The target is a TIGR03067 domain-containing protein from Sneathiella.

Target sequence: MNVLTSPDTQSLQGTWRVETATVQGKTIAPVIGQHLSFNGDHFRIDKDGSQVFGGRYSLSNGSDPLQIDFEQTESDFMSGHWRGIYKVSDEKLTISDNARDTSLPRPTGFSEGENENCILIQYRRVAD

Starting minibinder sequence: MNEKKFEEIKEELGEDNVVYFFKTVGLNSKVSKENRKKGAKKLLDFDPELIEKLVMLVDYKLSQ

Structure prediction before any mutation:
Amino acid sequence: MNVLTSPDTQSLQGTWRVETATVQGKTIAPVIGQHLSFNGDHFRIDKDGSQVFGGRYSLSNGSDPLQIDFEQTESDFMSGHWRGIYKVSDEKLTISDNARDTSLPRPTGFSEGENENCILIQYRRVAD
Amino acid sequence: MNEKKFEEIKEELGEDNVVYFFKTVGLNSKVSKENRKKGAKKLLDFDPELIEKLVMLVDYKLSQ
């Protein structure tokens, strides 16, 4: 039996463009402008119109900060389980996760002292 | 390869590109050497000449 996920699942649906991406305050320019799309329980990440990552995602209920996990399986050069935190509103999404180094722990917050050298990404919703 | 040549190649490829690649794919112990090349193509759109230069940077860092 599948249990319905967090109400934020509906808020995440659609496509998000990276506006900023930093590690310890330093910009990671190649990530800016990438797209993250959620469709049901699937995600994909596109660079210049081509998928570079994808798979399933899941959300925590009741945690603070709220948690998001990515099971990245749709790449021809790597796979992994990315552990992160998120916050979402209608037009903005913020994620910090360990995708670039899965040996890092899940961030405990969005500040530099809390994100454990994980990437911090701020997205804006792409209008359909 | 020495540190001076490493820095020259890094600037040629773009420091932001190199840092991103090293952190994501290039120095990731779970990614094979062959898959590093695929990652460079997919994530950076590098052609084969630039991929070989990027691999030289990875090999240098791994030798230290």
């Amino acid at each position: 039996m599948n249990v319905l996920t967090s109400p934020d699942t509906q808020s995440l649906q659609g496509t998000w463009r990276v506006e900023t991406a930093t590690v310890q305050g330093k910009t990671i320019a190649p990530v800016i402008g990438q797209h993250l799309s959620f469709n049901g329980d699937h995600f994909r990440i596109d660079k210049d119109g081509s998928q570079v990552f994808g798979g399933r995602y899941s959300l925590s209920n009741g945690s603070d900060p709220l948690q998001i996990d990515f099971e990245q399986t749709e790449s021809d050069f790597m796979s992994g389980h990315w552990r992160g935190i998120y916050k979402v509103s209608d037009e903005k999404l913020t994620i910090s996760d360990n995708a670039r180094d899965t040996s890092l722990p899940r961030p405990t917050g969005f500040s530099e002292g809390e994100n454990e050298n994980c990437i911090l990404i701020q997205y804006r919703r792409v209008a359909d | 390869m020495n540190e001076k040549k490493f820095e020259e190649i890094k600037e040629e490829l773009g420091e932001d590109n190199v840092v991103y690649f090293f952190k994501t794919v290039g120095l990731n112990s779970k990614v094979s050497k062959e898959n590093r090349k695929k990652g460079a193509k997919k994530l950076l759109d590098f052609d084969p000449e630039l991929i070989e230069k990027l691999v030289m940077l990875v090999d240098y860092k791994l030798s230290q």

All structures and effects on binding described here are computed predictions, not laboratory measurements.

## Step 1: Positions 39 and 42

G39→Y + K42→G is predicted to bind worse than the starting design. In the binder's third helix, K42 originally rests against target F77, which G39 only grazes. The variant cannot be placed reliably on the target. Crowding by tyrosine or the loss of the lysine side chain could be responsible, and neither mutation is kept.

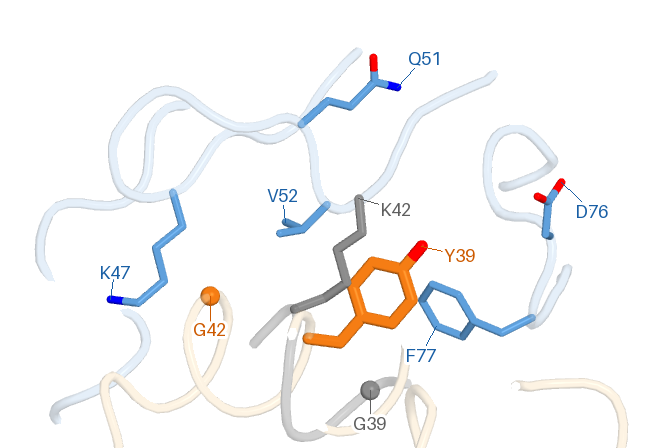
G39→Y + K42→G near target Q51, V52 and F77, with old side chains in gray, new ones in orange and target residues in blue. Throughout, dashed lines are the polar contacts of just the one model drawn; the text counts only contacts that most of the models share.

## Step 2: Positions 38 and 43

K38→S + L43→D is inferior to the starting design by the score. Binder K38 only brushes target D76 and F77, whereas L43 sits against V52, F53 and F77. No dependable binding geometry emerges, plausibly because aspartate brings a charge to this hydrophobic patch, although its effect is not isolated.

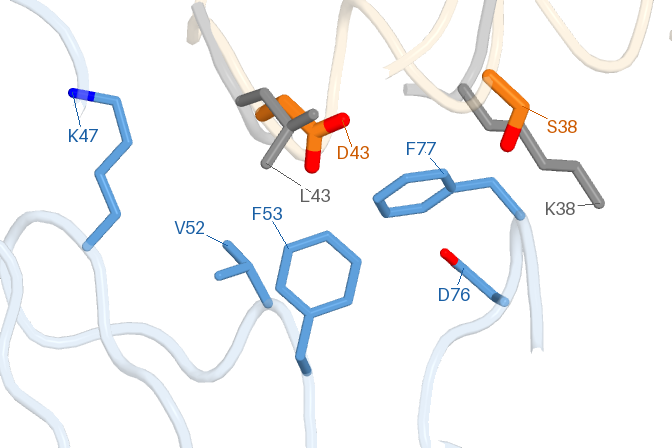
K38→S + L43→D, overlaid on the earlier pose, beside target V52, F53 and F77.

## Step 3: Positions 39 and 42 revisited

With G39→I + K42→D, predicted binding is worse, and the starting design stays. Both original residues border target F77, and replacing them again leaves the binder's placement uncertain. Isoleucine may be too bulky here, or aspartate too short and polar to replace lysine's hydrocarbon stem.

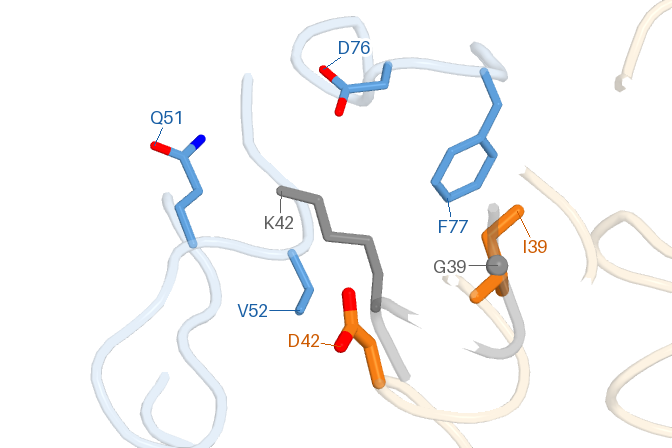
G39→I + K42→D with target Q51, V52, D76 and F77.

## Step 4: Position 23

K23→L is predicted to bind far better and gives the new working design. In the second helix, the binder's lysine lay against target R100, pairing two positive side chains. Leucine keeps that contact and adds target I28, so it probably both relieves repulsion and improves hydrophobic packing. Elsewhere, binder D16 meets target P30, binder Y20 hydrogen-bonds to target Q34, and the backbone of binder L43 hydrogen-bonds to target K47.

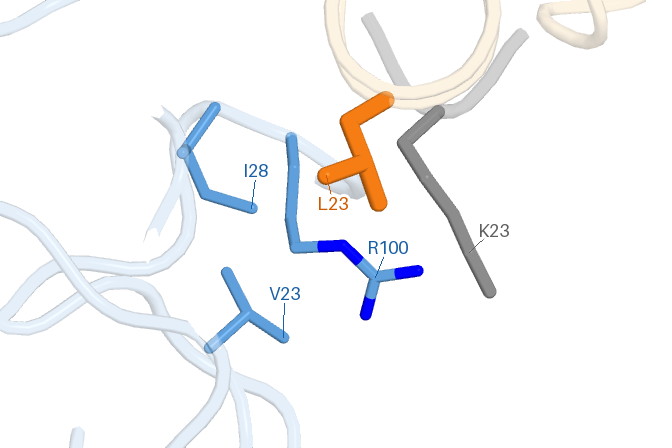
K23→L beside target V23, I28 and R100.

## Step 5: Positions 23 and 55

By the score, L23→Y + V55→E is inferior to the working design. Tyrosine stays against target R100 but exchanges I28 for V23, while binder position 55, in the fourth helix, has no stable target contact in either form. The ring may fit less well than leucine, though an indirect effect of E55 is possible.

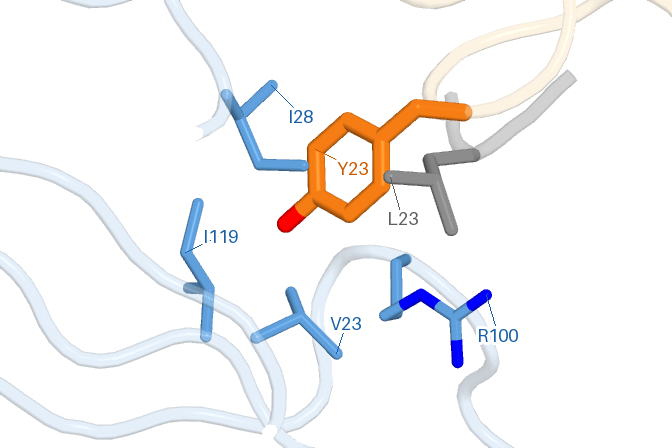
L23→Y among target V23, I28, R100 and I119.

## Step 6: Positions 23 and 39

L23→F + G39→V is predicted to bind far worse. Binder L23 had contacted target I28 and R100, with G39 just reaching target F77, but the variant has no trustworthy pose. Both mutations add bulk, and either could disturb the fit.

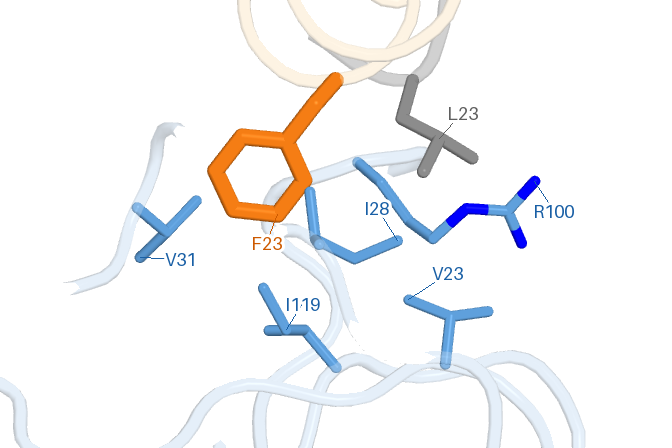
L23→F, superimposed on the earlier pose, near target V23, I28 and R100.

## Step 7: Positions 23 and 43

The pair L23→F + L43→R is far inferior by the score. Phenylalanine adds target V23 and Q24 to leucine's partners, and new contacts form elsewhere, although binder D16 leaves target P30. Arginine retains only target F53, losing V52, F77 and the hydrogen bond to K47. The added contacts apparently fail to offset these losses, but either mutation may contribute.

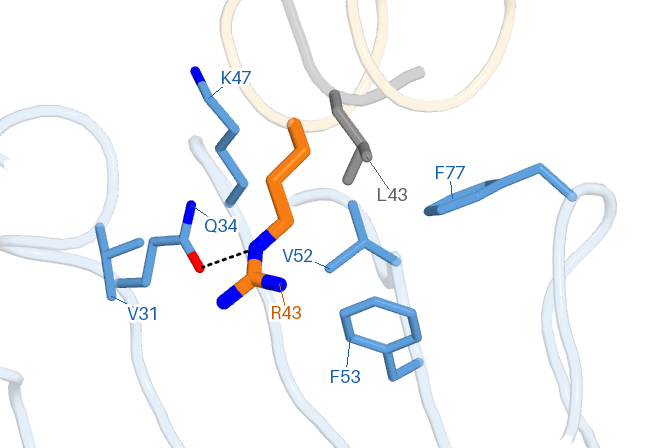
L43→R with target K47, V52, F53 and F77.

## Step 8: Position 20

Y20→L alone makes predicted binding far worse. The binder's tyrosine lies against target I28, P30, V31 and K47 and hydrogen-bonds to Q34. With leucine, no reliable complex is obtained, suggesting that this site needs the broad ring, its hydroxyl or both.

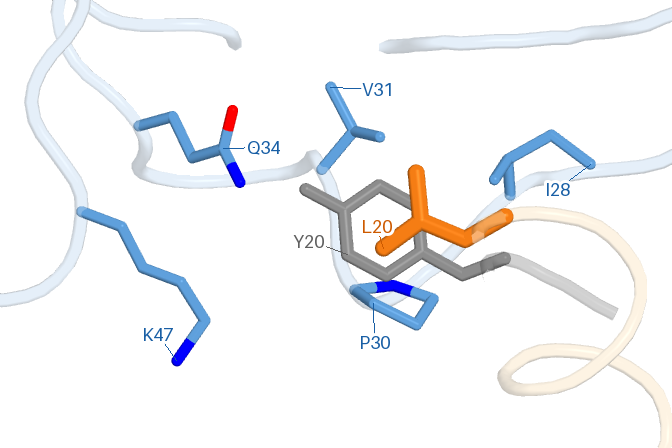
Y20→L among target I28, P30, V31, Q34 and K47.

## Step 9: Positions 16 and 23

D16→G + L23→F is far inferior to the working design by the score. Glycine scarcely reaches target P30, on which aspartate rested, and phenylalanine keeps target R100 but loses I28. Packing thus thins at both positions, and glycine's flexibility may also destabilize the second helix.

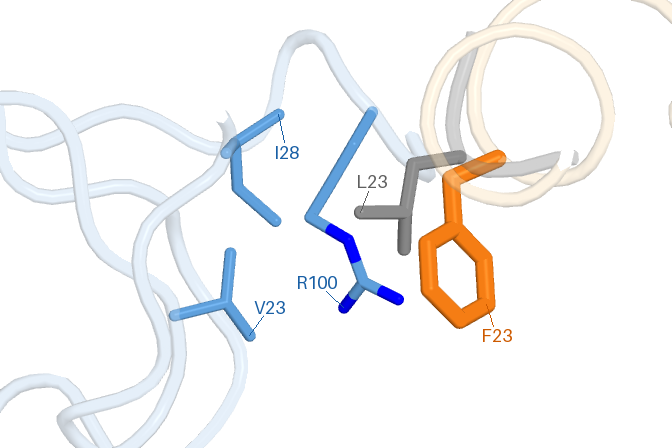
L23→F beside target V23, I28 and R100.

## Step 10: Positions 28 and 31

The loop mutations N28→D + V31→H are predicted to bind worse together. Binder position 28 loses its faint contact with target M78. Histidine settles against that methionine, whereas the binder's valine only skimmed it and target F77. These small shifts do not clearly explain the result.

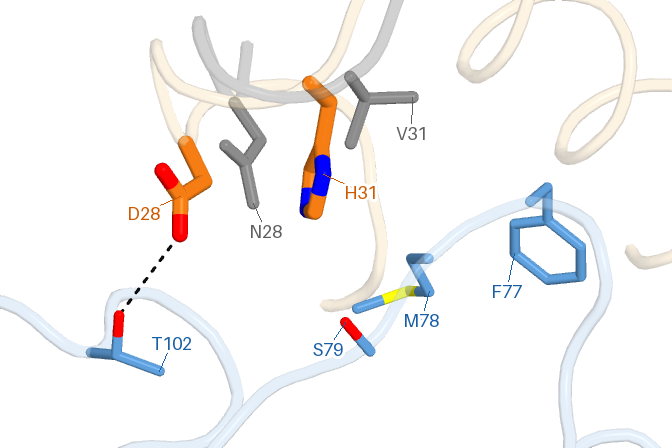
N28→D + V31→H near target F77, M78, S79 and T102.

## Step 11: Position 43

On its own, L43→R is far inferior by the score. Leucine's seat on target V52, F53 and F77 gives way to an uncertain pose. Arginine is therefore sufficient for a large predicted loss, and together with step 2 this suggests that the patch tolerates neither charge.

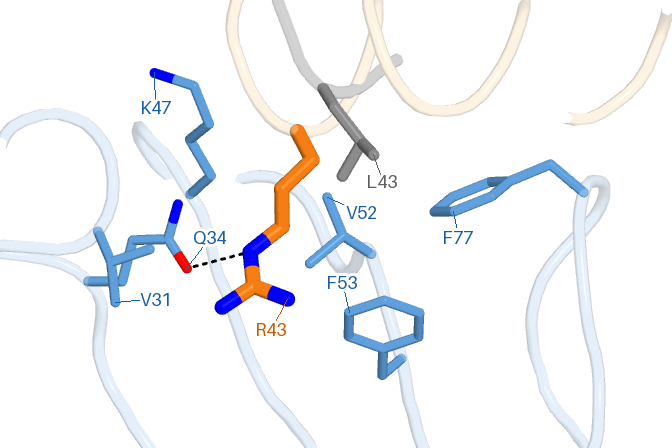
L43→R shown against target K47, V52, F53 and F77.

## Step 12: Positions 23 and 55 revisited

L23→E + V55→E is superior by the score, and both mutations enter the working design. Binder E23 trades leucine's packing on target I28 and R100 for a salt bridge to R100, while E55 has no lasting target contact. Because step 5 also carries E55, the comparison favors glutamate over tyrosine at position 23, probably through charge pairing. The gain over leucine cannot be assigned to E23 alone.

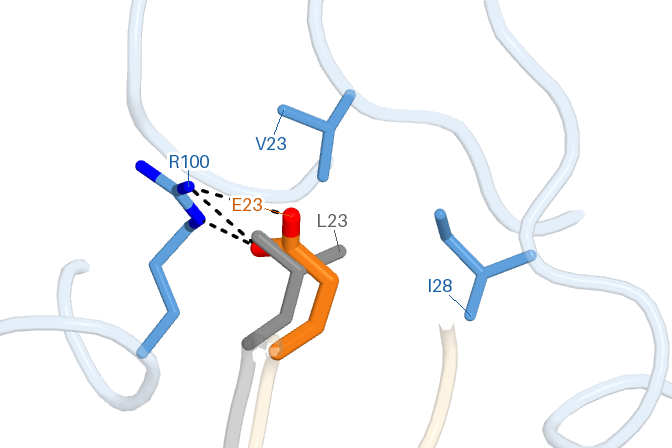
L23→E with target V23, I28 and R100.

## Step 13: Positions 23 and 31

Predicted binding is far worse with E23→D + V31→Q. Aspartate still forms a salt bridge to target R100, and glutamine, like valine, only grazes target F77 and M78. However, binder L43 loses its backbone hydrogen bond to target K47. The shorter acid may pull the binder out of position, although glutamine could share responsibility.

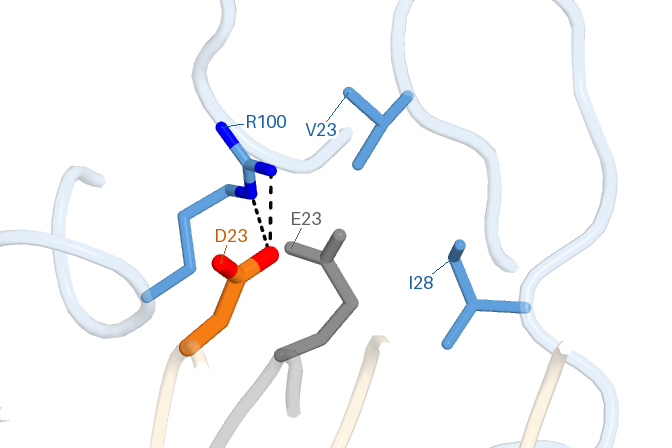
E23→D near target V23, I28 and R100.

## Step 14: Positions 5 and 26

K5→E + G26→A is predicted to bind better, and both mutations are carried forward. Neither position contacts the target consistently, before or after. Nearby, binder T24 gains target F53 while binder V25 releases target F77. Alanine may stabilize the second helix, and glutamate changes the first helix's charge, but the contacts establish neither explanation.

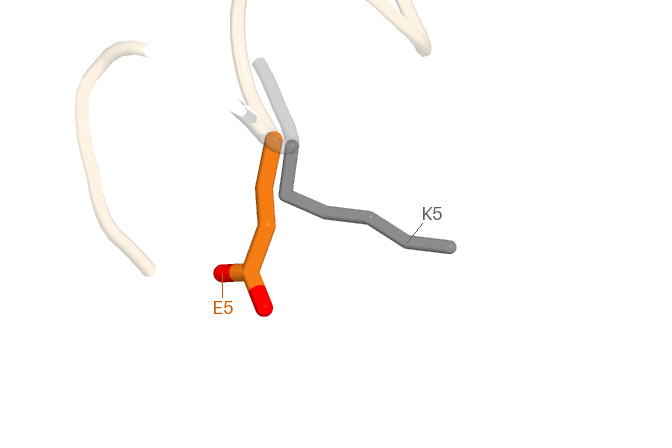
K5→E, with no target residue near enough to be drawn.

## Step 15: Positions 23 and 50

Against the updated working design, E23→Y + L50→E is far inferior by the score. Tyrosine touches target V23, I28 and R100 but cannot form the salt bridge, a likely cost. Binder position 50 has no persistent target contact either way, although a charge there might disturb the fourth helix.

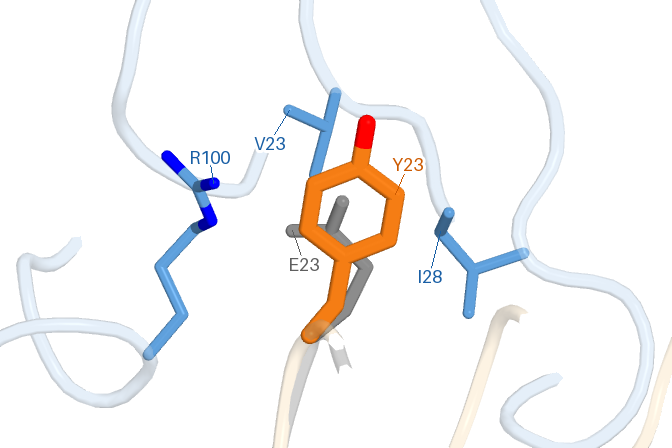
E23→Y beside target V23, I28 and R100.

## Step 16: Positions 23 and 27

E23→F + L27→I is predicted to bind far worse. Phenylalanine replaces the salt bridge with packing against target V23 and R100, while binder position 27 remains at the fringe of target R100 and D101. Binder Y20 loses target K47, binder T24 loses target F53, and binder K42 loses its hydrogen bond to the backbone of target Q51. The pair seems to shift the wider interface.

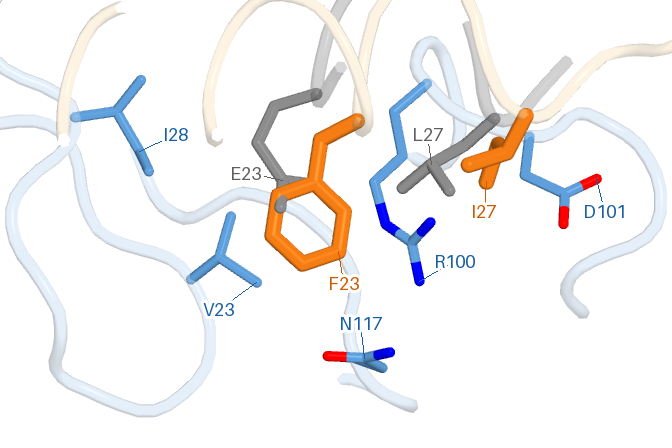
E23→F + L27→I near target V23, I28, R100 and D101.

## The final design and the target's preferences

The best design is that of step 14. It differs from the start by K5→E + K23→E + G26→A + V55→E and is predicted to bind far better, with a confidently modelled interface.

Final sequence: MNEKEFEEIKEELGEDNVVYFFETVALNSKVSKENRKKGAKKLLDFDPELIEKLEMLVDYKLSQ

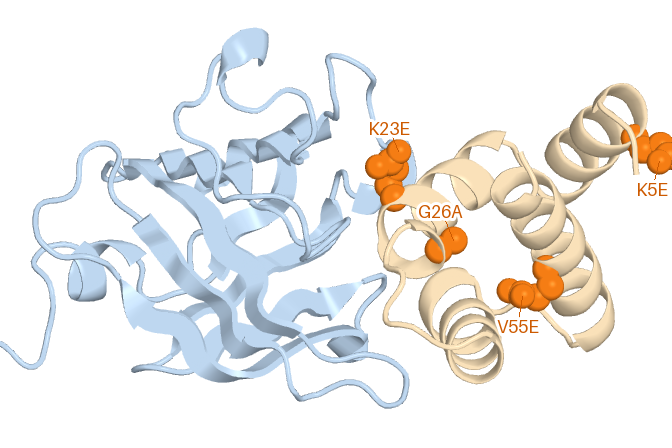
The final complex, with the target in pale blue, the binder in pale orange and side chains that differ from the start as orange spheres.

The predictions favor an interface carried by the binder's second and third helices. Position 20 suits tyrosine, which covers target I28, P30, V31 and K47 and hydrogen-bonds to Q34. Position 43 suits hydrophobic leucine against target V52, F53 and F77, with its backbone bonded to K47. At position 23, leucine improves on lysine, and glutamate, tested alongside E55, fares best, pairing with target R100. Supporting contacts come from binder D16, T24, V31, N35 and K42, which meet target P30, F53, M78, F77 and Q51, respectively.

The predictions most directly disfavor leucine at binder position 20, arginine at 43 and lysine at 23. On the weaker evidence of paired mutations, they also argue against aromatic rings or aspartate at 23, aspartate at 43, bulky replacements for G39 and the removal of K42.